Engineer: The binder covers a largely helical, hydrophobic surface near the C-terminus of a bacterial metal sensitive transcriptional repressor.

The target is: MGAGHGYIGDKDDYLKRLRRIEGQIRGLQRMVEQEQYCIDILTQVSAATKALRSVALGLLDAHMAHCLVQAAAAGGEEADQKVREASDAIARLLRS

The starting minibinder, 90 residues long, is: MSEKRKKVKEMFKKLFDKHVGNEDFDEDEFVEDAEKFIEEVHEKFGISKEAIASILAAIFMFYKIFGLTKEEAAELFARYVENYLKIVSQ

The two are predicted to dock like this:
Amino acid sequence: MGAGHGYIGDKDDYLKRLRRIEGQIRGLQRMVEQEQYCIDILTQVSAATKALRSVALGLLDAHMAHCLVQAAAAGGEEADQKVREASDAIARLLRS
Amino acid sequence: MSEKRKKVKEMFKKLFDKHVGNEDFDEDEFVEDAEKFIEEVHEKFGISKEAIASILAAIFMFYKIFGLTKEEAAELFARYVENYLKIVSQ
């Protein structure tokens, strides 16, 4: 009954966070134009990356909330085949 | 709930530690260990094997795209397991 992870996925919240990241990217453009020290620029790249990563986590949470509801409803017939397929896909992902 | 969370994180970390970031990554060994992990979590906590597999896939996809520390990955795993358990325990 509890609310899922969809609260982080609120459209207005995502847009607000993306606008902040947009500002961070504009700041990076100015730093490059001004030929600032590359370590200072890399620090700002790291910050922007972390901000985007946080948005991506929110999207993943919203997606998983949906998928877990579907899995709970499905009943699990022939789960072993799907488990093997998922395990194979993950292994290929990790190898690459 | 807190006890289950700690146990699930511990089990996930063992899988992660053995295989992730290893220069000698063995796909077949990972598949065997992942299937055993899914079975064990299912048996111990009553969580659908499909749910566990989906959670693993999501976490490792995110890890590959953005990176995750072991602790971050384990925390995500535990959080999604908790979410599943809340859904089914209505």

Analyst: Every structure and binding effect here is computed rather than measured. The binder's helices 2, 3 and 4 cover target residues including L57, M64, L68, V83, I90 and L94, with salt bridges around them.

Engineer: Is the design with binder substitutions S48N and I55R an improvement or a regression?

Analyst: A large predicted regression. Binder S48 only grazes target A71, while binder I55 rests against target L68. With both replaced, no reliable bound arrangement emerges. A long, charged arginine plausibly suits that hydrophobic spot poorly, but its effect cannot be separated from S48N. The starting design remains the incumbent.

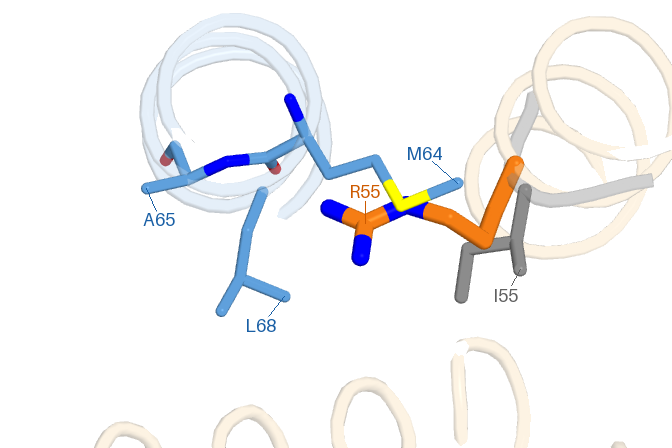
I55R beside target M64, A65 and L68, with the old side chain gray, the new one orange and target residues blue. Each close-up shows one of several predicted models, with close polar atoms joined by dashes; the text goes by what most predictions agree on, which may be fewer bonds.

Engineer: Are K49V and Y84F likely to strengthen binding?

Analyst: No, the prediction is neutral, so neither is kept. At binder position 49, valine still touches target V83 but loses lysine's contact with target A79 and salt bridge to target D80. Binder F84 meets target L68, A71 and A72 just as tyrosine does, suggesting the hydroxyl is dispensable.

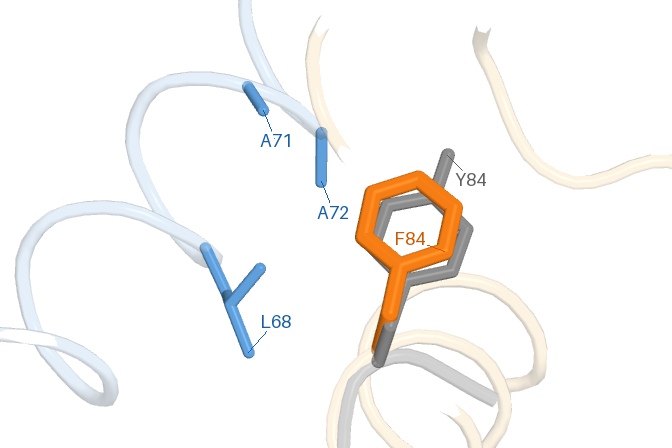
Y84F with target L68, A71 and A72.

Engineer: S54I with N83M: good idea or bad idea?

Analyst: Good idea, predicted affinity rises. Binder S54 and N83 are polar and only skim target M64 and L68, respectively. Now binder I54 sits against target M64, binder M83 spans target M64, A65 and L68, and binder I55 also reaches target M64. Better coverage of this hydrophobic patch probably explains the pair's gain. This design becomes the incumbent.

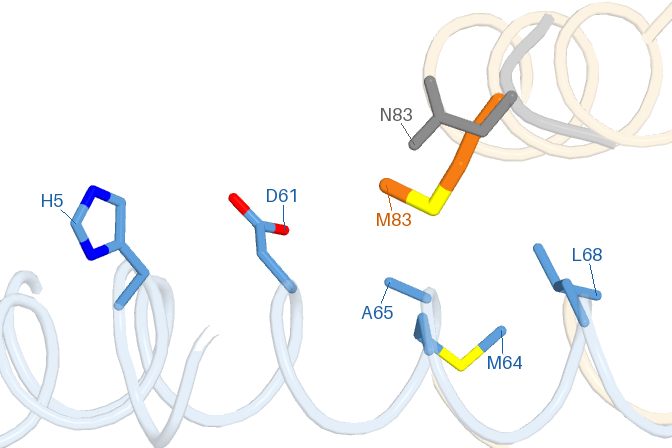
N83M with target H5, D61, M64, A65 and L68.

Engineer: What is the expected effect of M1S and K4I?

Analyst: They are expected to enhance binding, and both join the incumbent. Binder position 1 is at the chain's tip and position 4 is in helix 1. Neither touches the target consistently, before or after, so the contacts do not explain the gain.

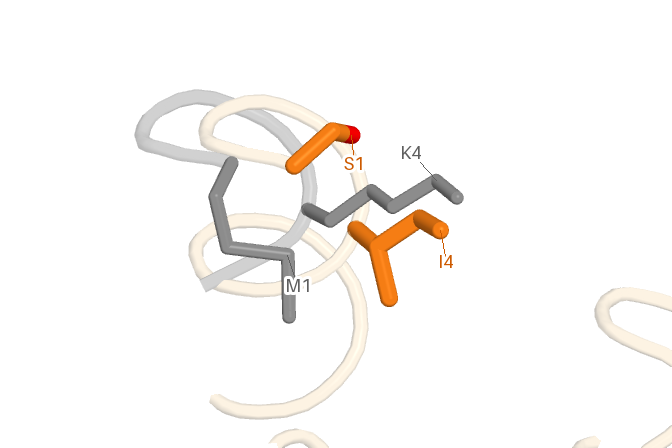
M1S and K4I, with no target residue near enough to draw.

Engineer: I'm worried K6R and I55S might wreck binding. Should I be?

Analyst: No, they seem to leave predicted binding alone, and the incumbent stays. Binder position 6 is off the interface. Serine at binder position 55 only brushes target M64 and L68, which isoleucine contacts fully, and neighboring contacts rearrange. That position apparently tolerates a small polar residue, so any trouble with arginine there may involve its bulk or charge.

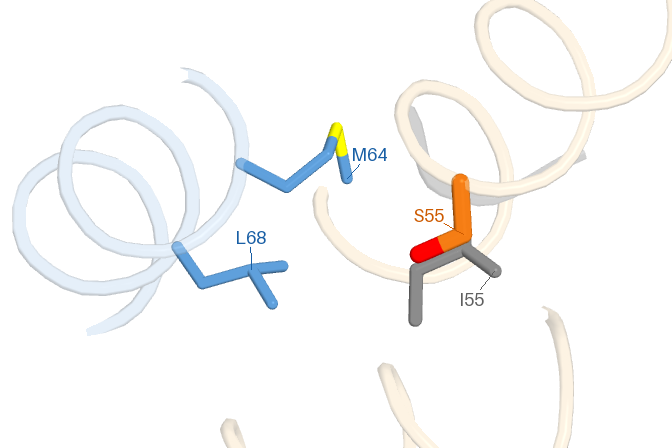
I55S with target M64 and L68.

Engineer: Do E50S and Y80K represent an improvement?

Analyst: No, a large predicted regression, and both are dropped. Binder S50 loses glutamate's salt bridge to target K82. Binder Y80 lies across target L60, D61 and M64 and hydrogen-bonds to D61; lysine forms a salt bridge to D61 but gives up L60. Binder I54 and A58 leave target M64, and binder G67 loses its backbone hydrogen bond to target R53. The new charge pair apparently cannot repay those losses.

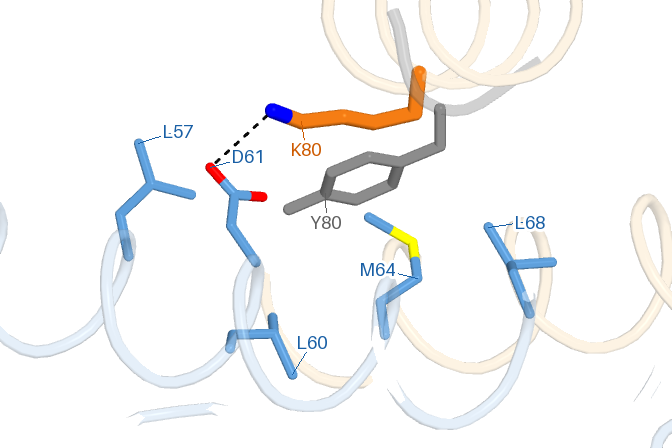
Y80K with target L57, L60, D61, M64 and L68.

Engineer: Is the design with L56M and L76K a step forward or back?

Analyst: A step back in the prediction, so the incumbent holds. Methionine at binder position 56 largely loses leucine's contact with target I90. Binder K76 abandons target L57 and pairs with target D61, while binder R79 loses its own bridge to D61. The design seems to sacrifice hydrophobic contact merely to exchange one salt bridge for another.

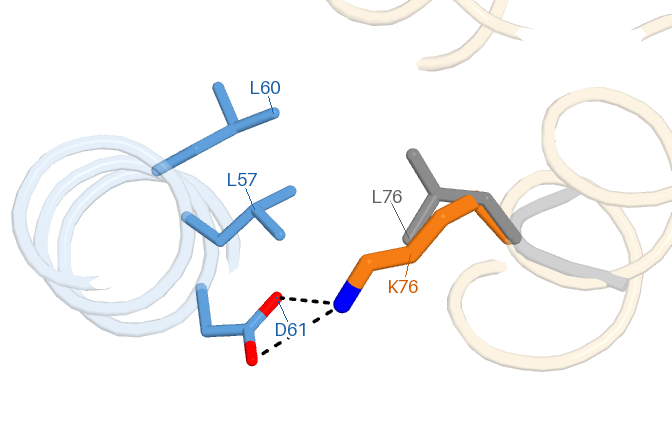
L76K with target L57, L60 and D61.

Engineer: Are E35I and Y84M likely to strengthen binding?

Analyst: No, they are predicted to weaken it and are not kept. Binder I35 still touches target V83 and R84 but cannot form glutamate's salt bridge to R84. Binder M84 retains target L68 and A72, though without a rigid ring. The hydrogen bond from binder G67 to target R53 also disappears. Either substitution could be responsible.

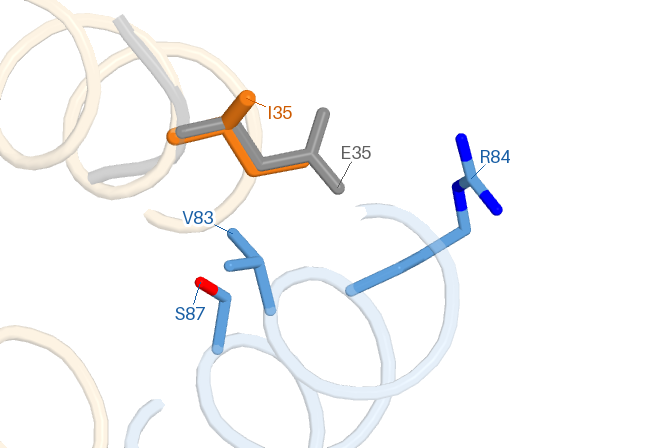
E35I with target V83, R84 and S87.

Engineer: K6R with A74G: good idea or bad?

Analyst: Neither, really. Computed binding holds steady, and the incumbent stays. Neither binder position, in helices 1 and 4, makes lasting target contact with its old or new residue.

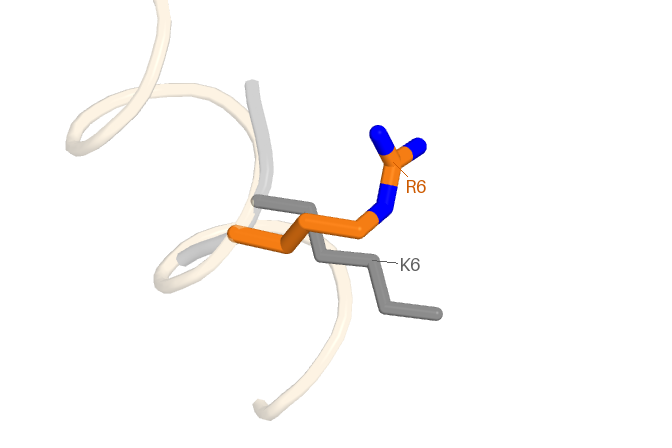
K6R, with no target residue close enough to show.

Engineer: What should I expect from F25D and F66Q?

Analyst: No appreciable effect on predicted binding, so neither is adopted. Binder loop residue F25 touches target A91, L94 and R95, and aspartate loses them all. Binder Q66 keeps target A56 and exchanges the ring's contact with target R53 for a backbone hydrogen bond. Both rings seem dispensable, unless the new bond masks a loss.

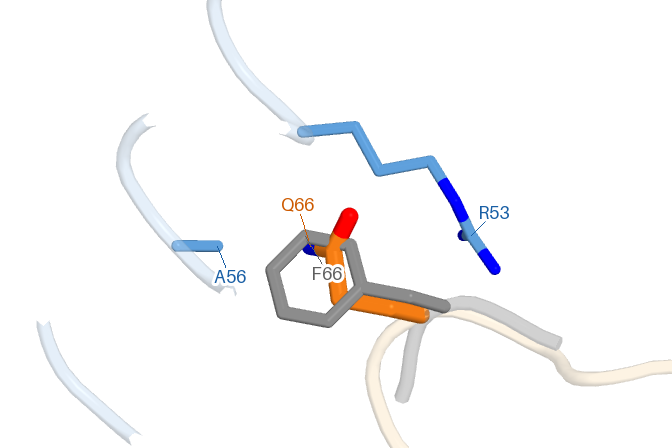
F66Q with target R53 and A56.

Engineer: Should I worry about A51Y and F60H?

Analyst: Yes, binding is predicted to worsen greatly, and both are discarded. Binder Y51 reaches target M64 and L68, where alanine hardly touches the surface, but binder I55 loses target L68 and binder A58 loses target M64. Binder H60 keeps target I90 and L94, using a more polar ring than phenylalanine's. Crowding, polarity or both could be the cause.

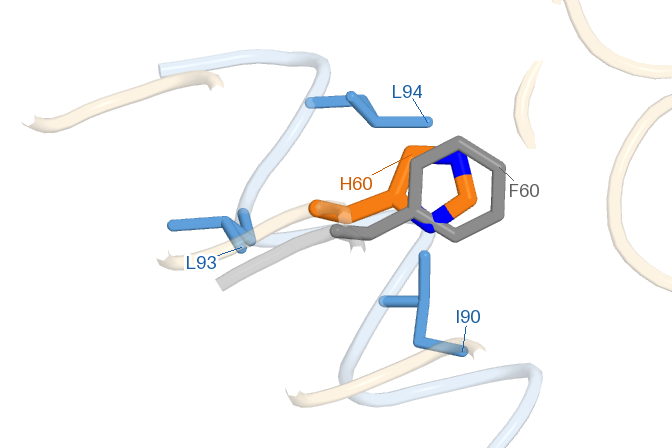
F60H with target I90, L93 and L94.

Engineer: Do E27Q and I38A improve binding?

Analyst: No, predicted binding is neither better nor worse, and the incumbent stands. Binder Q27 stays against target A91 and R95 without glutamate's salt bridge to R95. Binder A38, though smaller than isoleucine, still meets target V83. Binder E39 comes near the like-charged target D80, yet these helix 2 changes appear tolerable.

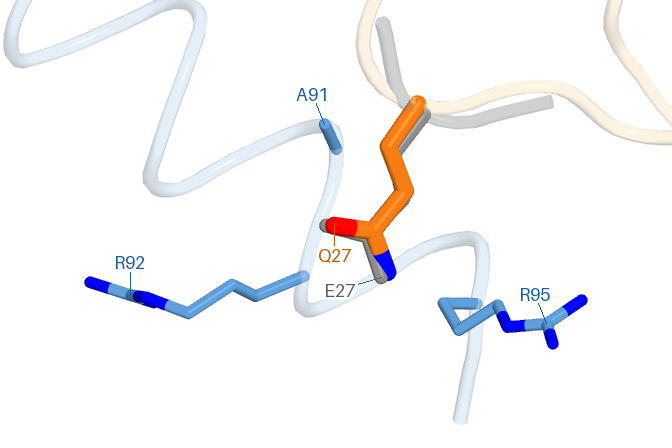
E27Q with target A91, R92 and R95.

Engineer: Are F60W and Y84F an improvement or a regression?

Analyst: A predicted regression, so neither carries forward. Binder W60 keeps target I90 and L94, while binder F84 keeps target L68 and A72 and adds A71. The contacts show no clear cause. Since Y84F appears in an earlier neutral design, I suspect tryptophan's bulk, although the background differs.

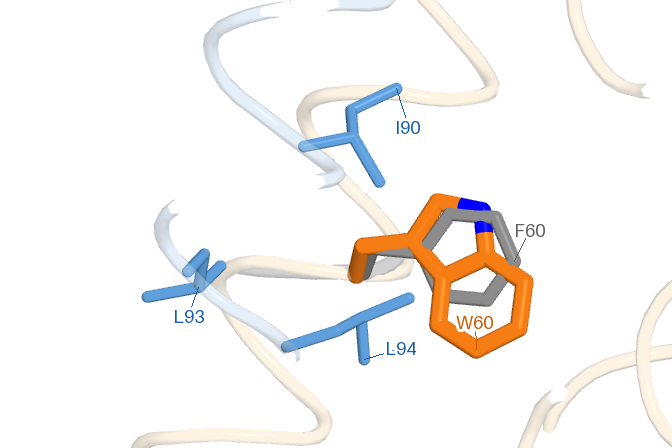
F60W with target I90, L93 and L94.

Engineer: Are E27D and K49I likely to strengthen binding?

Analyst: No, the prediction is weaker binding, and the incumbent remains. The shorter binder D27 keeps the bridge to target R95 but loses target A91. Binder I49 trades target A79 and the D80 bridge for target V83, and binder E50 loses its close fit against target K82. Neutral designs also lack the R95 or D80 bridge, so salt bridges alone do not explain this result.

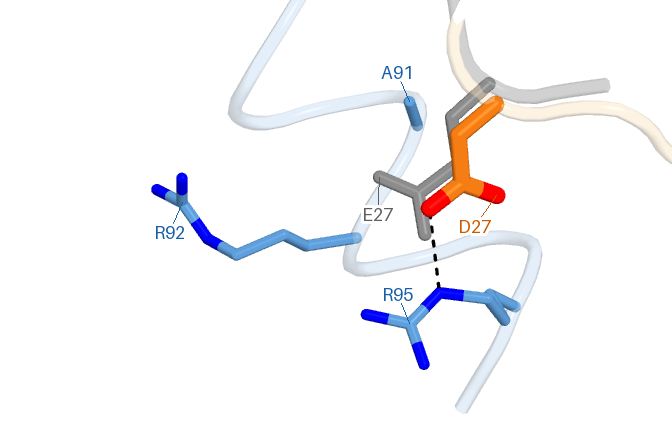
E27D with target A91, R92 and R95.

Engineer: A58P with M83K: good idea or bad?

Analyst: Bad idea; predicted binding drops sharply, and neither is kept. Binder P58 adds target L60 to alanine's contact with M64, but proline tends to distort a helix. Binder K83 brings charge against target A65 and L68 and loses target M64, as do binder I54 and I55. Disruption around target M64 is a plausible cause, from either substitution.

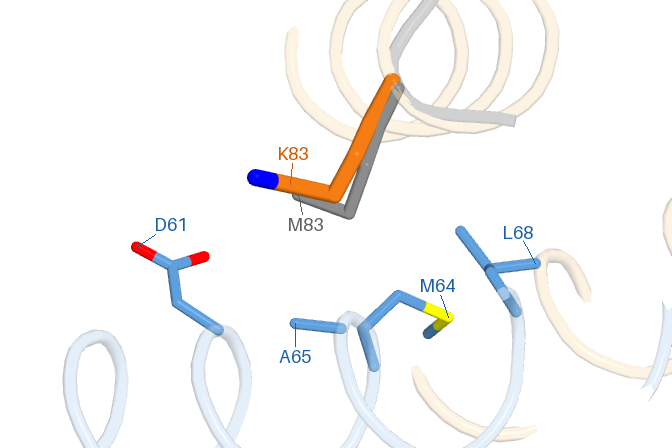
M83K with target D61, M64, A65 and L68.

Engineer: What is the expected effect of E50L and F66L?

Analyst: They are expected to diminish binding, so the incumbent stays. Binder L50 still touches target A71 and K82 but loses the salt bridge. Binder L66 gives up the ring's contacts with target R53 and A56 for a backbone hydrogen bond to R53, while binder F62 and G67 lose their contacts with that arginine. Losses at either site may contribute.

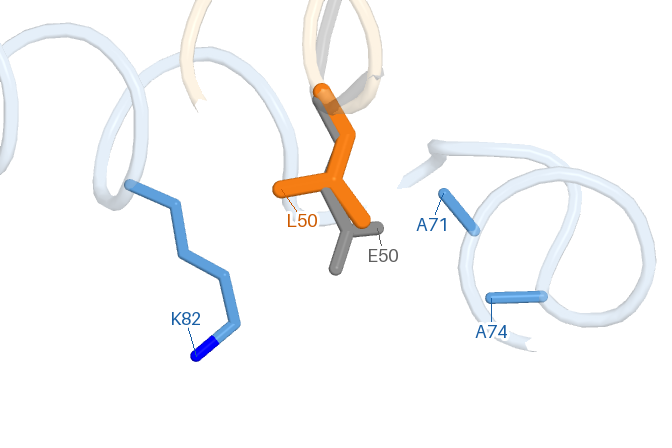
E50L with target A71, A74 and K82.

Engineer: Which design is best overall?

Analyst: The one carrying M1S, K4I, S54I and N83M. It is predicted to bind far better than the start, with a confidently modelled interface.

Its sequence is: SSEIRKKVKEMFKKLFDKHVGNEDFDEDEFVEDAEKFIEEVHEKFGISKEAIAIILAAIFMFYKIFGLTKEEAAELFARYVEMYLKIVSQ

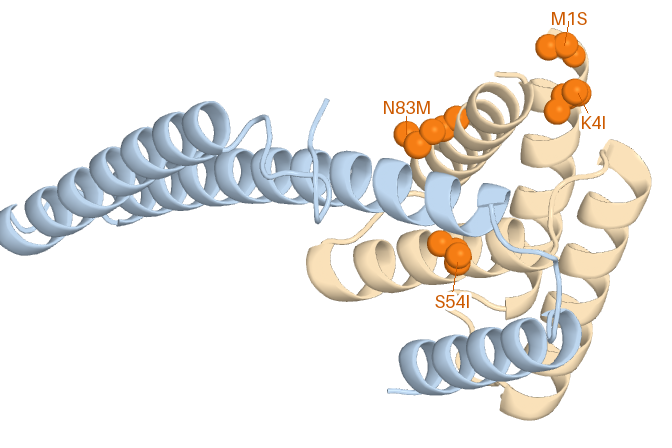
The final complex, target pale blue and binder pale orange, with side chains that differ from the start as orange spheres.

Engineer: So what does this target want from a binder?

Analyst: The predictions favor hydrophobic coverage of target M64, A65 and L68 by binder I54 and M83, with binder Y80 spanning target L60, D61 and M64. They also favor keeping binder L76 against target L57, and binder L56 and F60 against target I90, with F60 also covering target L94. Binder position 84 appears to accept tyrosine or phenylalanine. Among polar contacts, they favor binder E35 with target R84, binder E50 with target K82, binder R79 with target D61, and the binder G67 backbone with target R53. Binder positions 25 and 38 look more forgiving, and S1 and I4 are worth keeping though their benefit is unexplained.

The predictions disfavor positive charge at binder positions 55, 76, 80 and 83, proline at 58, a bulky ring at 51, and histidine or tryptophan at 60. Because the substitutions come in pairs, each individual preference remains an inference.